# Changing a nanobody against glycerophosphodiester phosphodiesterase

The target is glycerophosphodiester phosphodiesterase: MNSQPEVIAHRGGRWQETSENTLPAFAASARAGVHWMETDVHASADGVLFAAHDADLDRIAGVPHLIRDLPASEVDRIDLLHGGRLPRLSDLLDALPDVEWNIDVKAPHSIGPMVRFVRTRHAEDRLRLASFSDATLTRLREALPGVRTSAGTGETARFALGSLPCLPAQGLLGLRSGLDALQVPMRWKGLPVVTEDFVARAHRVGLVVHVWTIDDPADMLTLARLGVDGIVTDEVLLAQRTLASGVADPASEGNSRRR

The starting nanobody, numbered sequentially along its chain: QVQLVESGGGVVQPGRSLRLSCAASGFIFSIFSMGWYRQAPGKQRELVASIGSSRGRTNYADSVKGRFTISRDNSKNTMYLQMNSLKPEDTAVYYCATYSFSDVTLSVSLHWGQGTQVTVSS

All structures and binding effects here are computed, and none is measured experimentally.

## Phe101→Tyr + Ser107→Tyr

In the nanobody's CDR3, Phe101 lies against Ala27, Ala28 and Arg31 of a target helix, while Ser107 grazes target Pro24. With tyrosine at both positions, computed binding goes down.

The mutant has no reliable placement on the target. A hydroxyl may be unwelcome against the alanines, or a ring too large at 107.

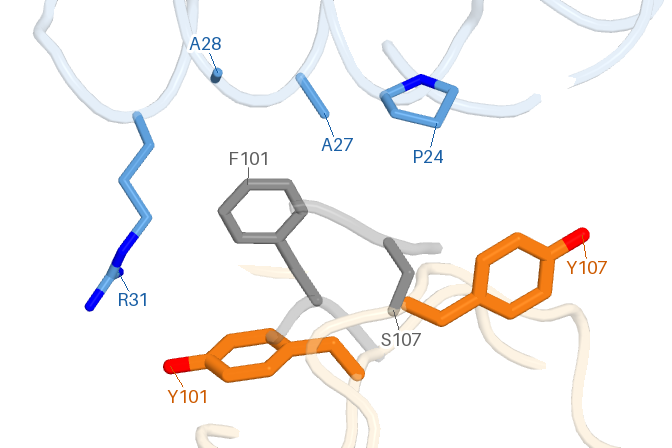
Phe101→Tyr + Ser107→Tyr overlaid on the baseline pose near target Pro24, Ala27, Ala28 and Arg31, with old side chains gray, new ones orange and the target blue. Throughout, dashed lines are the polar contacts of just the one model drawn; some don't hold up in repeat predictions, and the text doesn't count them.

## Arg55→Gly + Phe101→Trp + Asp103→Tyr

Arg55 in CDR2 contacts target His35 and Asp98, Phe101 covers the helix, and Asp103 forms a salt bridge with target Arg31. Replacing them brings a large predicted loss.

No dependable complex emerges. Losing the salt bridge, removing the arginine side chain and crowding the helix could each contribute.

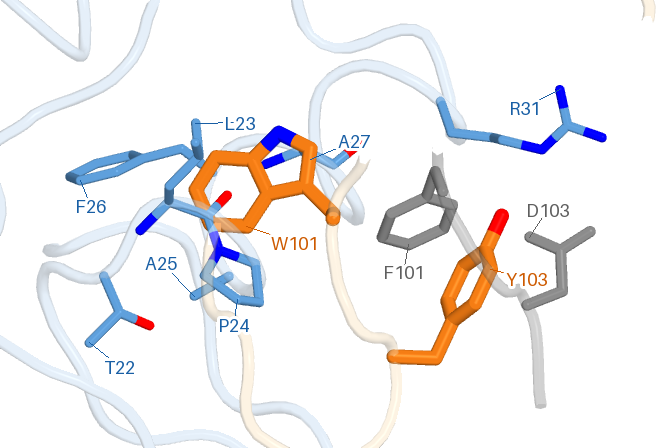
Phe101→Trp + Asp103→Tyr overlaid on the baseline pose, beside target Pro24, Ala27 and Arg31.

## Phe101→Leu + Asp103→Glu

Here the ring on the target helix becomes aliphatic, and the acid paired with target Arg31 grows by a methylene. The mutant is predicted to bind far more weakly.

Its binding mode is uncertain. Since hydrophobicity and charge are preserved, shape or reach probably matters at one or both positions.

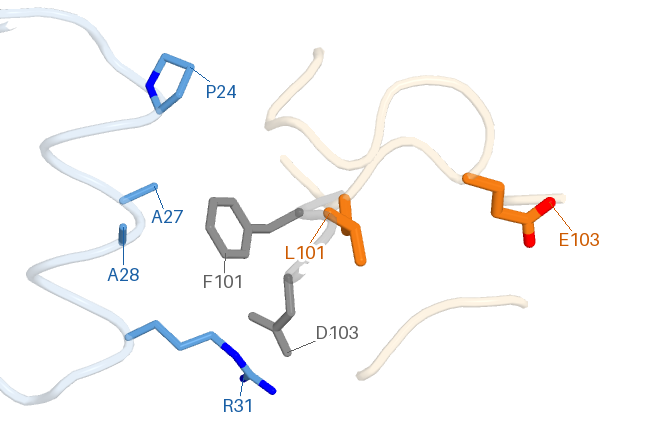
Phe101→Leu + Asp103→Glu superimposed on the baseline pose, with target Ala27, Ala28 and Arg31.

## Ile28→Val + Ser33→Gly

In CDR1, Ile28 only brushes target Arg31, whereas Ser33 hydrogen-bonds to the target backbone at Asp94 and Ala95 and rests on Pro97. Computed binding is essentially unchanged, and the starting design remains the baseline.

Val28 makes no lasting contact and Gly33 loses the hydrogen bonds. A new bond from framework Asp62 to target His122 may compensate.

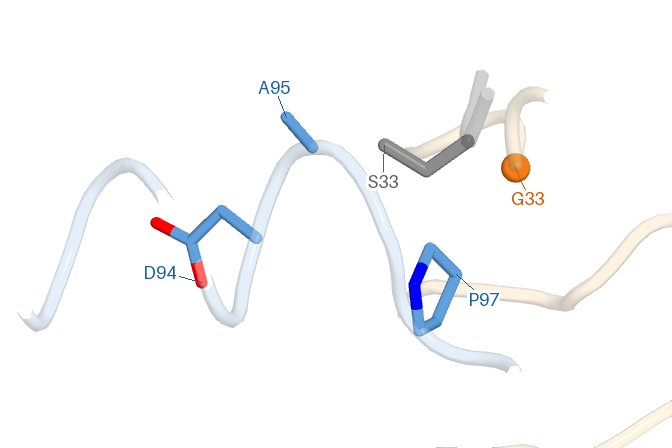
Ser33→Gly beside target Asp94, Ala95 and Pro97.

## Phe32→Leu + Leu106→Phe + Ser107→Thr

Phe32 in CDR1 sits against target Ala27, Ala95 and Leu96. In CDR3, Leu106 skims the target's Trp15 loop, Pro24 and Ala28, and Ser107 just reaches that proline. Computed binding goes up sharply, and this mutant becomes the baseline.

Phe106 now packs against target Trp15, Glu17, Thr18, Pro24 and Ala28. Leu32 keeps target Ala27 and Leu96, Thr107 stays peripheral, and the backbones of Gly56 and Arg57 gain hydrogen bonds to target Asp98. The ring probably fills space that leucine leaves open, while a smaller residue 32 may let CDR2 settle, but the effects cannot be separated.

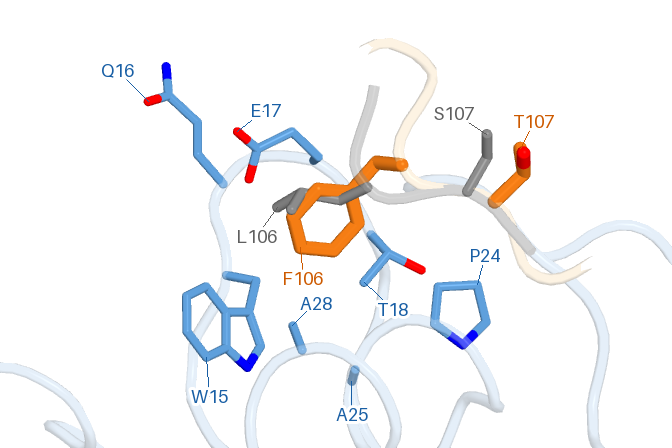
Leu106→Phe + Ser107→Thr with target Trp15, Glu17, Thr18, Pro24 and Ala28.

## Leu32→Arg + Ser53→Glu

Leu32 contacts target Ala27 and Leu96, and the backbone of Ser53 in CDR2 bonds to target Asp98. Introducing charges here produces a large predicted loss.

The mutant finds no convincing orientation. Plausibly, arginine is costly to bury on a nonpolar patch, and glutamate repels target Asp98.

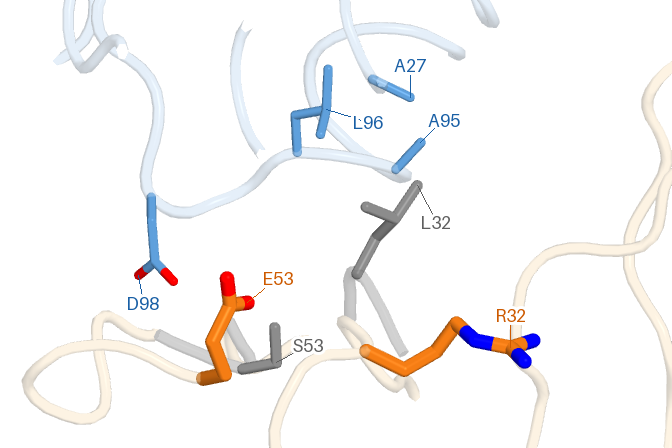
Leu32→Arg + Ser53→Glu overlaid on the baseline pose near target Ala27, Leu96 and Asp98.

## Leu32→Phe + Asp103→Glu + Phe106→Leu

Leu32, on target Ala27 and Leu96, and Phe106, on the target's Trp15 loop, revert to their starting identities, while Asp103, the partner of target Arg31, lengthens. Computed binding goes down steeply.

The modelled complex is too uncertain to read. Undoing the earlier packing is a likely cause, and glutamate may add a poorly aligned salt bridge.

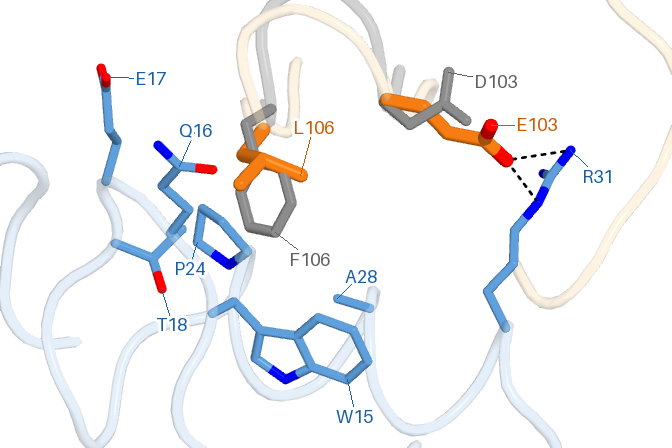
Asp103→Glu + Phe106→Leu near target Trp15, Pro24 and Arg31.

## Ile28→Thr + Ser54→Ile

Ile28 has no persistent partner in the baseline, while Ser54 in CDR2 bonds to target Asp98 through both backbone and hydroxyl. This mutant is predicted to bind more tightly, and both changes are carried forward.

Ile54 keeps the backbone bond and gains packing against target Ala30, which seems to outweigh the lost hydroxyl. Thr28 stays off the target, though an indirect contribution is possible.

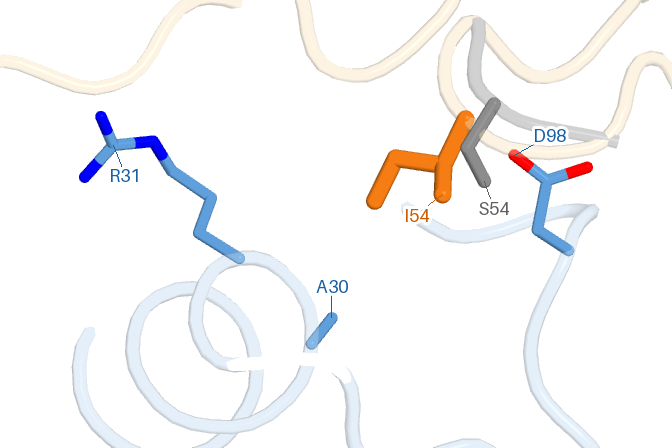
Ser54→Ile beside target Ala30, Arg31 and Asp98.

## Ile54→Gly + Phe106→Leu

Ile54 rests on target Ala30, and Phe106 spans the target's Trp15 loop and adjoining helix. Shrinking both gives a large predicted loss.

Gly54 retains only its backbone bond to target Asp98. Leu106 reaches target Trp15 and Glu17 but no longer packs against Thr18, Pro24 or Ala28. Less buried surface at both sites is the likely explanation.

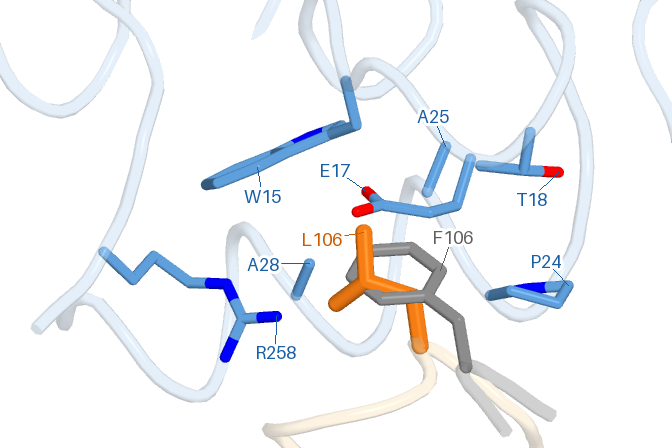
Phe106→Leu among target Trp15, Glu17, Thr18, Pro24 and Ala28.

## Leu32→Pro + Gly52→His

Leu32 now touches target Ala27, Arg31 and Leu96, while Gly52 in CDR2 lies just within reach of target Pro97 and Asp98. The prediction is for much weaker binding.

There is no trustworthy bound structure. Proline may distort CDR1, and histidine may not fit where glycine approaches the target loop.

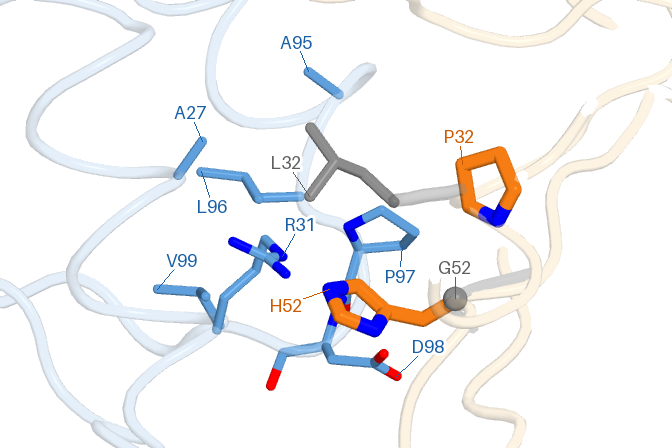
Leu32→Pro + Gly52→His laid over the baseline pose, with target Ala27, Leu96, Pro97 and Asp98.

## Leu32→Met + Arg55→Ser + Val108→Ile

Leu32 occupies the patch around target Ala27, Arg55 lies along target His35 and Asp98, and Val108 in CDR3 covers target Leu23 and Pro24. Computed binding goes down substantially.

Met32 shifts to target Ala95 and Leu96. Ser55 bonds to target Asp98 but leaves His35, and Gly56 and Arg57 lose their backbone bonds to that aspartate. Ile108 keeps valine's partners, so the trouble more likely lies in CDR1 or CDR2.

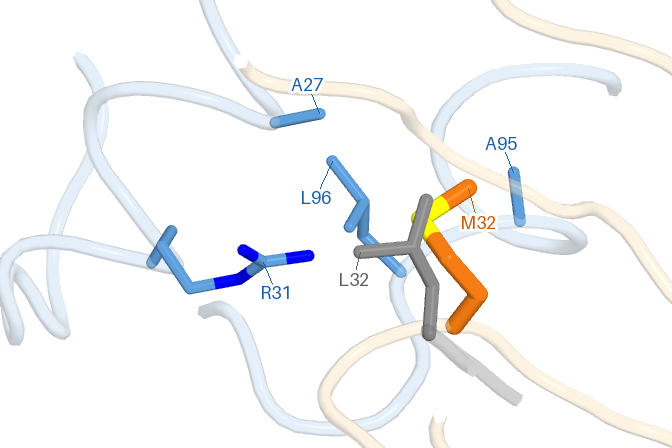
Leu32→Met with target Ala27, Arg31, Ala95 and Leu96.

## Leu32→Ser + Phe106→Tyr

Hydroxyls enter at Leu32, which meets target Ala27, Arg31 and Leu96, and at Phe106, between the target's Trp15 loop and helix. The result is a large predicted loss.

Ser32 has no stable contact, and Tyr106 holds only target Trp15 and Ala28. Serine is probably too small and polar for its patch, and the site at 106 may not accommodate a hydroxyl.

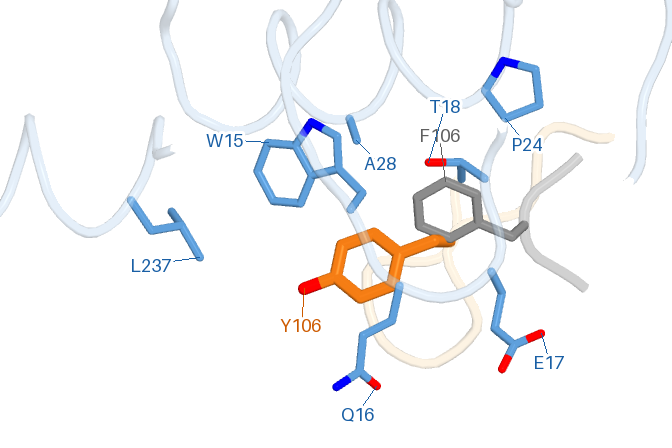
Phe106→Tyr near target Trp15, Thr18, Pro24 and Ala28.

## Leu32→Phe + Phe106→Leu

Leu32 on the target's Ala27 patch and Phe106 on its Trp15 loop revert again, this time with Asp103 intact. The mutant is predicted to bind much more weakly.

Leu106 packs only against target Thr18. Phe32 regains target Ala95, but the backbone bonds from Gly56 and Arg57 to target Asp98 disappear. This suggests that Leu32, Phe106 or both account for much of the earlier predicted gain, since Thr107 is still present.

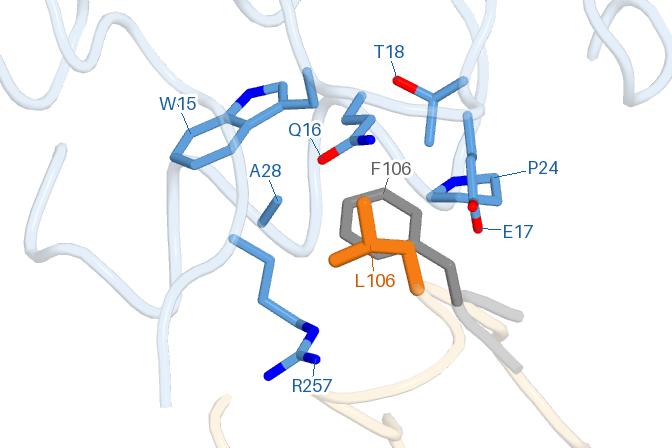
Phe106→Leu beside target Trp15, Glu17, Thr18 and Pro24.

## Phe29→Gly + Ser53→Met

Phe29 in CDR1 makes no sustained contact, and Ser53 meets target Asp98 through its backbone. Computed binding goes up, making this the new baseline.

Gly29 remains off the target and Met53 keeps the same bond, so local contacts do not explain the result. Elsewhere, framework Tyr37 bonds to target Asp94, Ile54 reaches target Arg31, and Arg57 stops packing against the like-charged target Arg126. A small adjustment of the whole interface may be responsible.

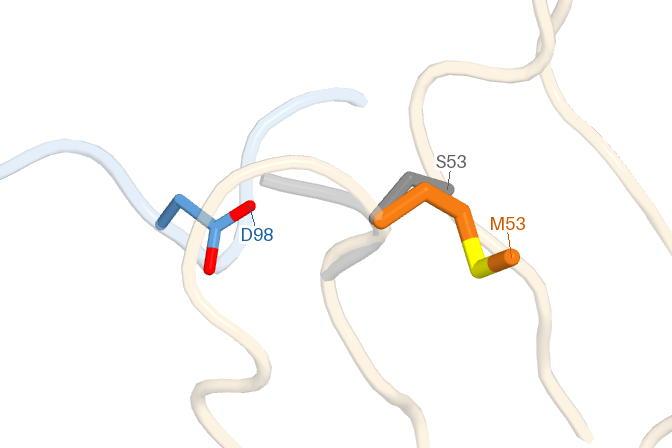
Ser53→Met next to target Asp98.

## Gly52→Val + Val108→Ile

Gly52 lightly contacts target Pro97 and Asp98, while Val108 sits on target Leu23 and Pro24. Enlarging both sends computed binding far down.

The mutant cannot be placed with any certainty. Ile108 keeps its contacts in an earlier mutant, whereas both replacements of Gly52 accompany an ill-defined complex. Crowding at 52 is therefore the stronger suspect, although it is never changed alone.

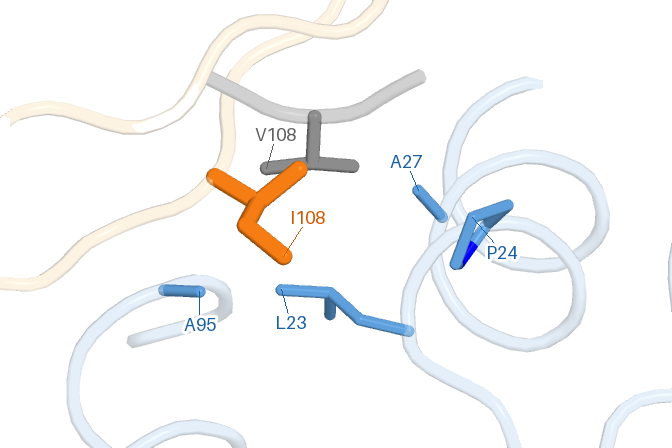
Val108→Ile with target Leu23, Pro24, Ala27 and Ala95.

## Ile54→Pro + Tyr99→Arg

Ile54 contacts target Ala30 and Arg31 and makes a backbone bond to Asp98, while Tyr99 in CDR3 lies on target Asp94 and Ala95. These changes give a predicted loss.

Pro54 gives up both the packing and the bond, the latter as expected for a residue without an amide hydrogen. Arg99 keeps tyrosine's partners but forms no salt bridge, and Tyr37 loses its bond to target Asp94. Proline offers the simpler explanation, though arginine may contribute.

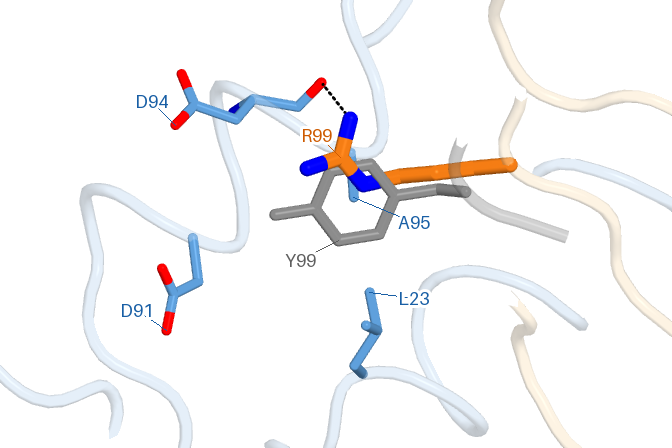
Tyr99→Arg near target Leu23, Asp91, Asp94 and Ala95.

## What this target wants from a binder

The best design carries Ile28→Thr + Phe29→Gly + Phe32→Leu + Ser53→Met + Ser54→Ile + Leu106→Phe + Ser107→Thr. It is predicted to bind far more tightly than the start, with a well-defined modelled interface.

Its sequence is: QVQLVESGGGVVQPGRSLRLSCAASGFTGSILSMGWYRQAPGKQRELVASIGMIRGRTNYADSVKGRFTISRDNSKNTMYLQMNSLKPEDTAVYYCATYSFSDVTFTVSLHWGQGTQVTVSS

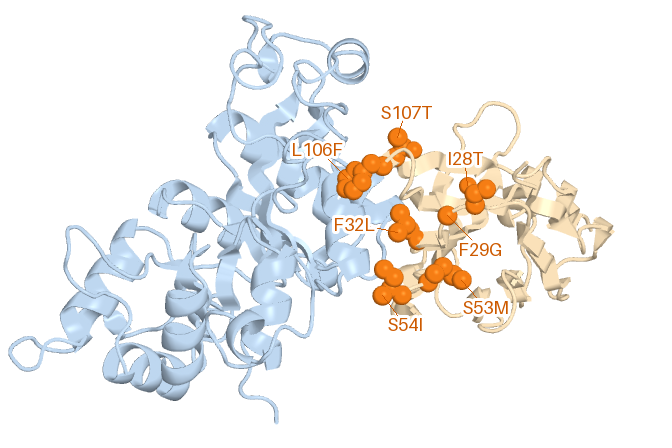
The final complex, with the target pale blue, the nanobody pale orange and side chains that differ from the start as orange spheres.

The predictions favor closely fitted nonpolar side chains along the target helix from Leu23 to Arg31. The nanobody supplies leucine at 32, isoleucine at 54, phenylalanine at 101 and valine at 108, with Phe106 extending the coverage onto the target's Trp15 loop.

They also favor a CDR2 backbone, from 53 to 57, that can hydrogen-bond to target Asp98, preceded by glycine at 52. Around it, Arg55 lies on target His35, Arg57 pairs with target Glu100 and Asp125, and Asp103 pairs with target Arg31. Ser33, Tyr37 and Tyr99 engage the target around Asp94, although the serine appears dispensable in the starting design.

The changes to avoid, on these predictions, are charged, small polar, proline or bulkier residues at 32, added bulk at 52, an acid at 53, glycine or proline at 54, and shortening Arg55. Even conservative replacements of Phe101, Asp103 and Phe106 accompany predicted losses. Because every mutant combines changes, these preferences for individual positions remain inferences.